# A minibinder against a Bacteroidota family 9 glycosyltransferase

The surface covered by the binder centred on a target helix bearing M115, H118, I119 and V121, next to a hydrophobic patch formed by L96 and F99. An N-terminal loop running from E6 to Y12 bordered it on one side, and a more polar loop from C40 to R43 on another. The target was a family 9 glycosyltransferase from Bacteroidota, or possibly one domain of it.

Target sequence: MEFNMEPYLLNYNKPIAEKWKKIFADKSKGRKVVGLNTGCGNRWLTRLWPEKNWIEFINSLDESIFPVLLGGPQEDEKNSLLAKETGAWYPGTFSLEEFISLTSNLDAVVTQVSMMMHIAVGHQTPMVLMNNIFNKNEFEMYNRGVILEPETGCDCYYGNSCDRKRSCMYDIKPETVKKAVENLF

Starting binder, 67 residues: SSEARKRYGLEFLQFMVEYEGMEDDPEIADLLDEDNFTDEELEAFLAFLEAGTGDLKAHIAELLRRR

Modelled complex:
Amino acid sequence: MEFNMEPYLLNYNKPIAEKWKKIFADKSKGRKVVGLNTGCGNRWLTRLWPEKNWIEFINSLDESIFPVLLGGPQEDEKNSLLAKETGAWYPGTFSLEEFISLTSNLDAVVTQVSMMMHIAVGHQTPMVLMNNIFNKNEFEMYNRGVILEPETGCDCYYGNSCDRKRSCMYDIKPETVKKAVENLF
Amino acid sequence: SSEARKRYGLEFLQFMVEYEGMEDDPEIADLLDEDNFTDEELEAFLAFLEAGTGDLKAHIAELLRRR
């Protein structure tokens, strides 16, 4: 039994967050601002949800959702292409401190296991977390999130390669993620 | 719990290093091993994050340099 049920609280730069609050309010036009974290850095690329699935997911979203593509410098090219293919807004890359601050304004996050997962916990932001290679029982969601895993499980070898013809992350279906996001609101 | 906070702190540190591109240095990858950090160090890192003082990138760099 957990002794302390309080969430971890991640601090941030308040002037930067306020700047982004105004930017998001202008861009979203009253829609729910949902951050889509498409990367995980350079390690363990087996964690990545395929671009095809991101495109199908984004194109399926209700008009009440304002999707924002997020990532670090490693995802800049991918997110630029996803924005072009889907019309989702991609605001660019940022320093760590600005990234942590702007993300305090998100209404929800869809992410793979990455820094964004920890940021969402620290900001108390509702989250859909896509996991394949980690033990989901070790993640603390504080009743504000859901963990989705490939329907047939994952037998990718740790961090190097997968013996399957294609990534088990394909088995996390765009519609499943869409329904999970809808259930956050 | 204390164990949950320690895991959170270490994982957050590891991912921040990855975000900044520091993990390409094999010496830094070795330093991020769970056995290289005391409970006190991880709690101090979490306290730093919660306080929001100072330059986060510089703090991470200093934490790793002392290894």

All structures and outcomes here were computed by a structure prediction model, and real binding may differ. A script chose the substitutions, and each candidate was compared with the best design so far, called the template.

## The first helix and the surface around H118

The first candidate changed R to K at position 5, R to H at 7, Y to Q at 8 and E to T at 50. It ranked worse, and the model could not place it reliably. In the template, the binder's Y8, on helix 1, had rested against the target's Y8, H118 and V121 and hydrogen-bonded to the H118 backbone. Losing that ring plausibly mattered more than altering the peripheral arginines.

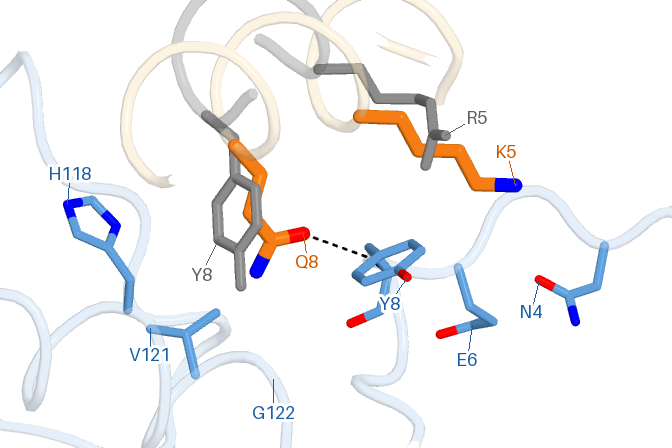
Y to Q at position 8 and R to K at 5 near the target's Y8, H118 and V121, with old side chains gray, new ones orange and target residues blue. Throughout, dashed lines are the polar contacts of just the one model drawn; a bond that most other predictions lack is treated as absent in the text.

Changing R to W at position 5, Y to F at 8, F to Y at 15 and Y to L at 19 gave a far worse rank, with no dependable pose. The binder's Y19 had packed against the target's G72, L96, F99 and M115 and hydrogen-bonded to the F94 backbone. Leucine has neither its reach nor its hydroxyl, although any of the substitutions could have contributed.

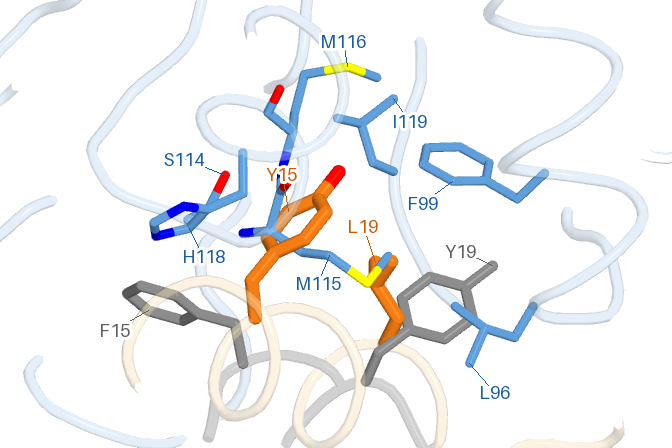
Y to L at position 19 and F to Y at 15, overlaid on the template pose near the target's L96, F99 and M115.

The next candidate, with E to I at position 23, L to R at 49 and E to R at 50, ranked far worse. Binder positions 49 and 50, on helix 3, had hydrogen-bonded through their backbones to the target's N11. Arginines retain those backbone groups but may have fitted poorly beside the target's L9 and L10; the complex was too uncertain to tell.

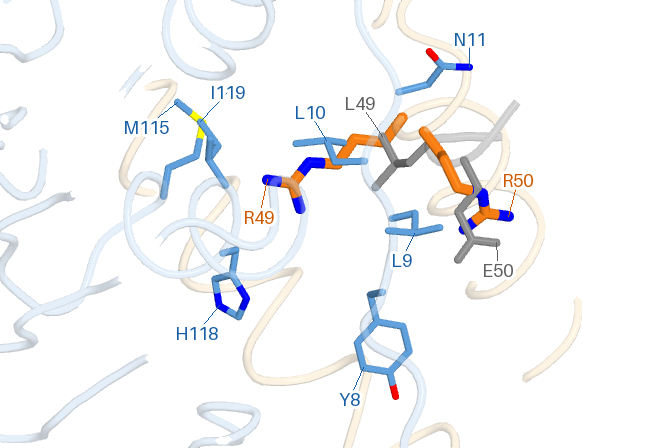
L to R at position 49 and E to R at 50, overlaid on the template pose near the target's L9, L10 and N11.

E to Y at position 11, together with L to M at 56, ranked worse. The binder's E11 had hydrogen-bonded to the target's H118, while L56, on helix 4, had leaned on the target's L96. No clear binding mode emerged, perhaps because a bulky ring was a poor replacement for the carboxylate.

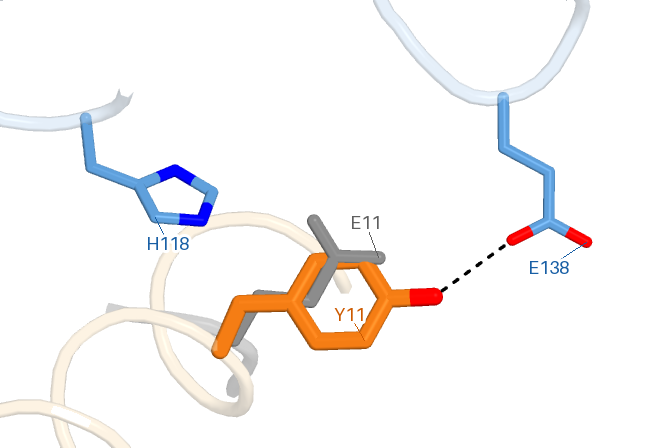
E to Y at position 11 beside the target's H118 and E138.

A worse rank also followed E to M at position 11 with E to V at 50, and the placement was again uncertain. Methionine could not reproduce the carboxylate's bond to the target's H118. Valine, being β-branched, tends to disfavor helices and may have disturbed the binder backbone facing the target's N11.

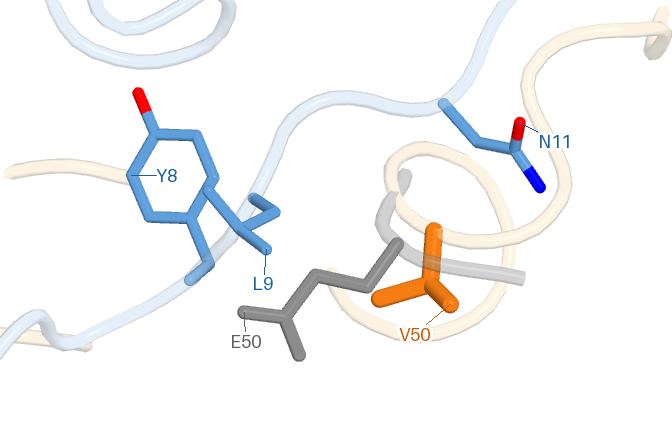
E to V at position 50 beside the target's Y8, L9 and N11.

The candidate carrying E to K at position 11, F to L at 12, M to R at 16 and E to R at 20 ranked far worse and lacked a convincing pose. The binder's F12 had covered the target's L10, M115, H118 and I119, and its M16 had bridged L96 and M115. Shrinking one and charging the other probably undermined this largely nonpolar centre.

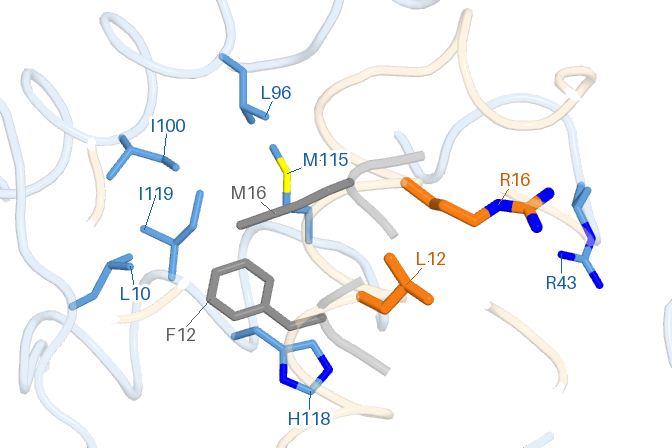
F to L at position 12 and M to R at 16, overlaid on the template pose near the target's L96, M115 and I119.

Y to F at position 8, F to S at 15 and E to L at 20 ranked better, and this candidate became the template. The binder's F8 still lay against the target's H118 and V121, although the backbone hydrogen bond and contact with the target's Y8 were gone. Binder S15 kept only M115 of its predecessor's partners, L20 still met L96, and E18 left the target's G41. These mostly reduced contacts did not explain the gain.

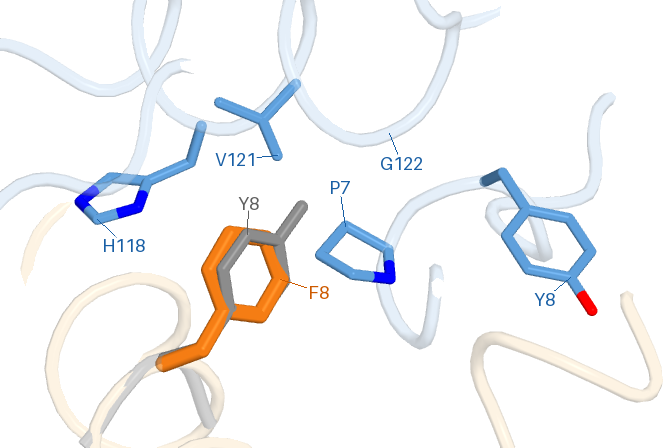
Y to F at position 8 beside the target's Y8, H118 and V121.

## The polar edge near N42 and the patch at L96

With S to D at position 1, E to Q at 18 and E to K at 23, the design ranked far worse. In the new template, the binder's E18 had formed a salt bridge with the target's R47, and loop residue E23 had hydrogen-bonded to the target's N42 backbone. Removing negative charge beside an arginine-bearing loop may explain why no reliable complex was found.

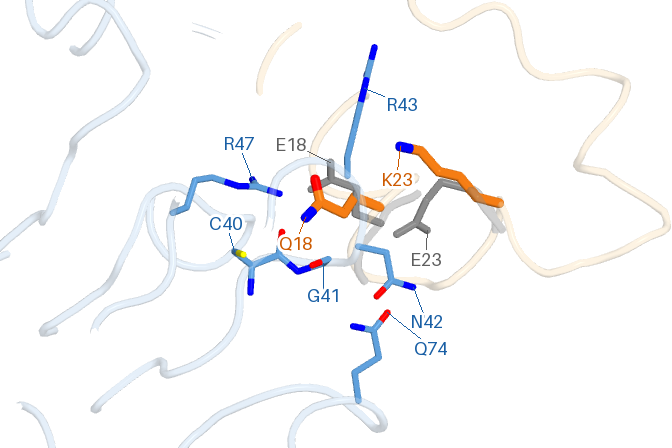
E to Q at position 18 and E to K at 23, overlaid on the template pose near the target's N42, R43 and R47.

Another candidate combined E to D at position 18, E to F at 23, L to M at 49 and G to Y at 52. Its rank was far worse and its placement unresolved. Aspartate kept the charge but may have been too short to reach the target's R47. Rings also replaced a hydrogen-bonding side chain and a loop glycine near the target's N11, so the cause remained open.

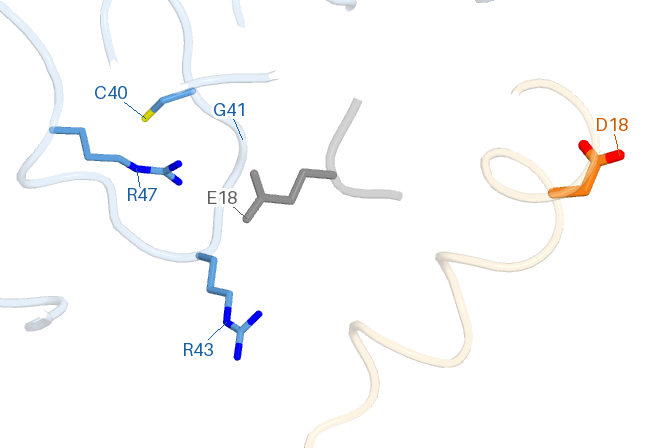
E to D at position 18, overlaid on the template pose near the target's R43 and R47.

S to D at position 2, R to S at 5, Y to M at 19 and L to M at 20 ranked far worse, leaving no trustworthy pose. Binder positions 2 and 5 had only grazed the target's E6. The likelier loss was again the binder's Y19, since methionine offers neither a flat ring for the L96 patch nor a hydroxyl for the F94 backbone.

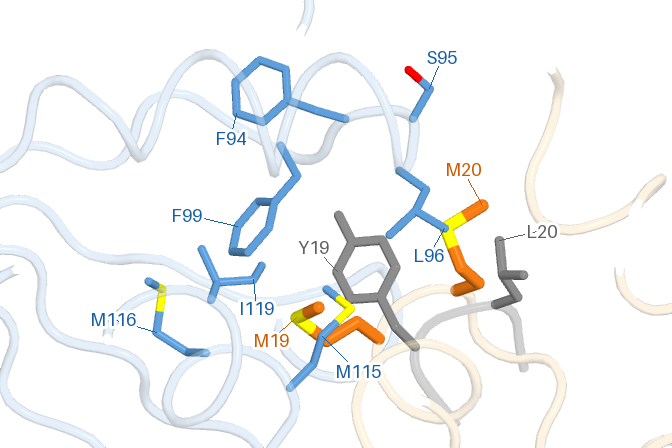
Y to M at position 19 and L to M at 20, overlaid on the template pose near the target's F94, L96 and F99.

The outcome of A to Y at position 4, E to L at 18, E to Y at 23 and L to Y at 49 was a far worse rank. Binder position 4 had made no stable contact, whereas both glutamates had engaged the target's polar edge. Uncharged, more hydrophobic replacements presumably suited R47 and N42 poorly, though the model settled on no arrangement that could confirm this.

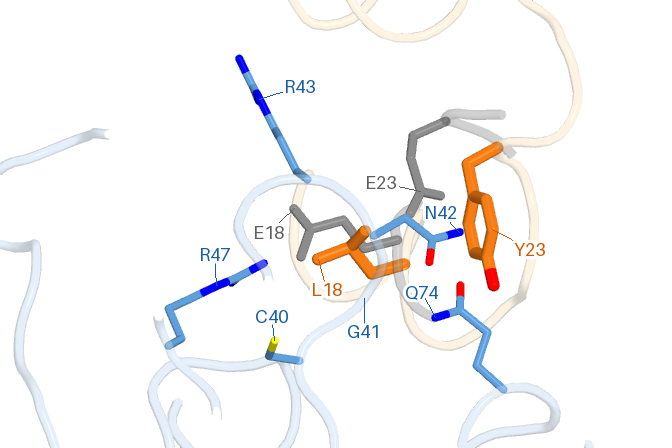
E to L at position 18 and E to Y at 23, overlaid on the template pose near the target's N42, R43 and R47.

## The third helix and the target's N-terminal loop

E to D at position 11 and E to A at 50 ranked far better, and both were carried forward. The binder's E11 had by then lain near the target's similarly charged E138; the shorter D11 instead packed against H118 and hydrogen-bonded to it. Binder A50 kept the backbone bond to the target's N11 and added packing and a backbone-to-backbone bond with L9. Relieved repulsion and a closer fit to the loop could both have helped, despite the loss of the bonds from binder E18 to R47 and from binder A51 to N11.

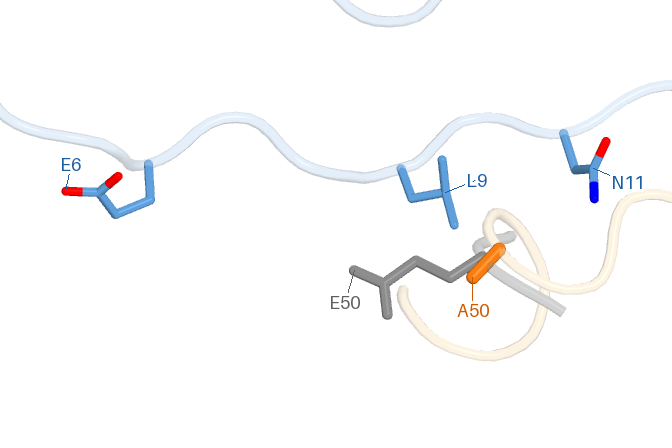
E to A at position 50 beside the target's E6, L9 and N11.

The design with L to E at position 20, L to F at 42, L to E at 46 and G to A at 54 ranked better and replaced the template. Binder F42, on helix 3, reached the target's Y8, and loop residue A54 met the target's E97, where neither position had held a contact before. The restored E20 still packed on L96, while E46 only brushed the target. The binder's R5 also gained hydrogen bonds to the target's E6 and Y8, and its F8 reached M117. The broader footprint probably accounted for the improvement.

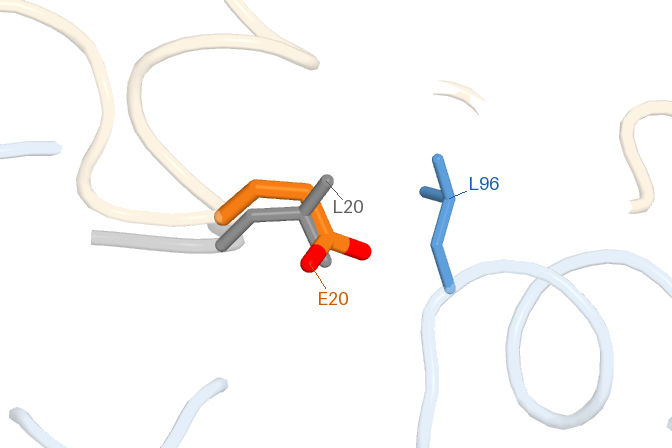
L to E at position 20 beside the target's L96.

Substituting S to Y at position 15 and F to D at 42 made the rank far worse and the pose indeterminate. Tyrosine may have crowded the target's M115, although the starting design had accommodated phenylalanine there. Aspartate, meanwhile, put a charge where the binder's F42 had packed against the target's Y8.

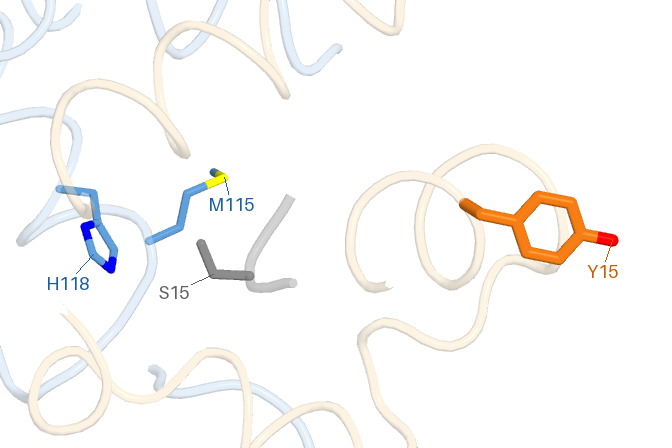
S to Y at position 15, overlaid on the template pose near the target's M115 and H118.

## Contacts around the target's Y8

G to H at position 9, E to Q at 18 and A to D at 51 ranked worse. Binder H9 packed against the target's Y8 but lost glycine's backbone bond to it, and contacts from binder R5 and F42 to that residue and from A50 to L9 were also lost, suggesting that the larger side chain displaced the loop. Binder Q18 traded a salt bridge, now with R43, for packing on G41 and a hydrogen bond to N42. D51 remained marginal.

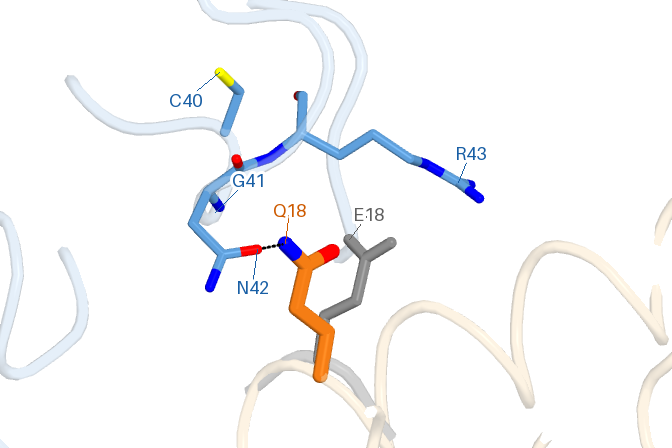
E to Q at position 18 beside the target's G41, N42 and R43.

The rank was worse after R to E at position 5, M to T at 16 and A to G at 50. The binder's R5 had engaged the target's E6 and Y8, whereas glutamate, possibly repelled by E6, made no lasting contact. Binder G50 kept its backbone bonds but lacked the methyl group that had packed on L9. T16 retained its partners, yet binder E20 and F42 lost theirs.

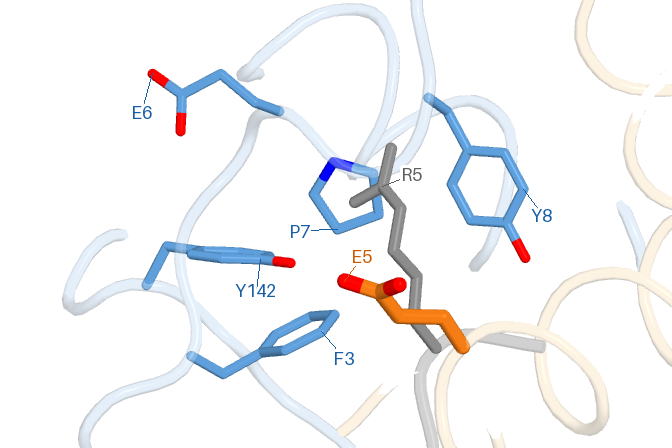
R to E at position 5 beside the target's E6, P7 and Y8.

A candidate with F to Y at position 8, G to Y at 9, D to R at 11 and E to F at 23 ranked worse. The binder's new tyrosines reached the target's M5, but position 8 left M117, V121 and F139. Binder R11 exchanged its bond to H118 for a salt bridge with E138, and F23 packed on R43 instead of hydrogen-bonding to N42. The new contacts apparently did not compensate for those lost.

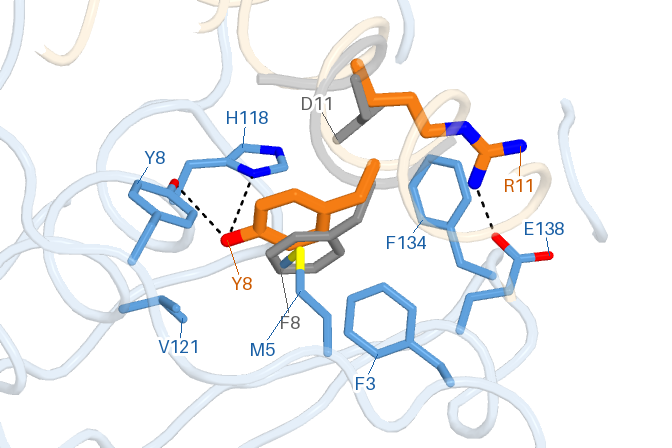
F to Y at position 8 and D to R at 11 near the target's M5, H118 and E138.

R to K at position 5, F to M at 12 and A to G at 51 ranked worse. Binder K5 stayed on the target's Y8 but lost the bond to the E6 backbone. Binder M12 touched only L10 and H118, whereas phenylalanine had spanned the target's Y8, M115, H118 and I119, suggesting a less completely filled site. Position 51 still only skimmed N11.

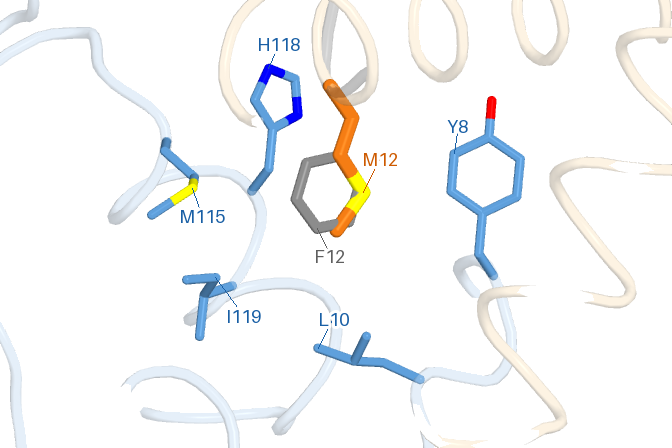
F to M at position 12 among the target's L10, M115, H118 and I119.

## The interface as a whole

The best design ranked far better than the start and had a confidently predicted interface. It carried Y to F at position 8, E to D at 11, F to S at 15, L to F at 42, L to E at 46, E to A at 50 and G to A at 54.

Final binder: SSEARKRFGLDFLQSMVEYEGMEDDPEIADLLDEDNFTDEEFEAFEAFLAAGTADLKAHIAELLRRR

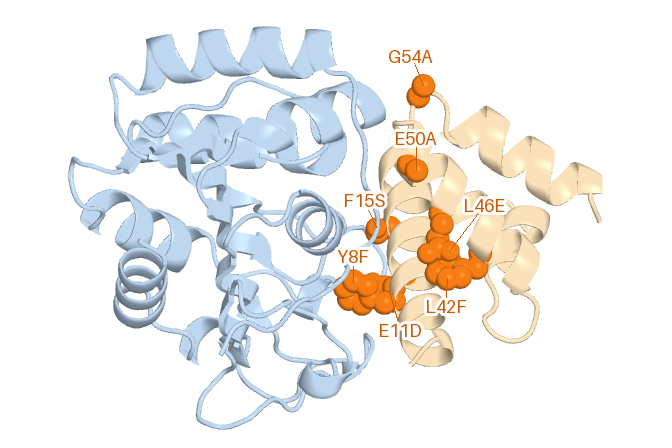
The final complex, with the target pale blue, the binder pale orange and side chains that differ from the start as orange spheres.

Because substitutions always came in groups, preferences at single positions remained inferences. The predictions favored a hydrophobic face on binder helix 1, with F8 and F12 around the target's H118, M16 across L96 and M115, and Y19 providing both a ring and a hydroxyl near F94. Polar support came from a short acid at binder position 11 for H118, and glutamates at 18 and 23 for R43 and N42. Against the target's N-terminal loop, the favored binder residues were R5, G9, F42, L49 and A50, which combined packing with backbone hydrogen bonds. Position 15 needed no more than serine, and position 20 accepted glutamate or leucine.

The predictions argued against replacing the rings at binder positions 8, 12 and 19 with nonaromatic side chains, putting charge at 16 or 42, adding bulk at 9, using branched or long side chains at 50, and removing the acids at 11, 18 and 23.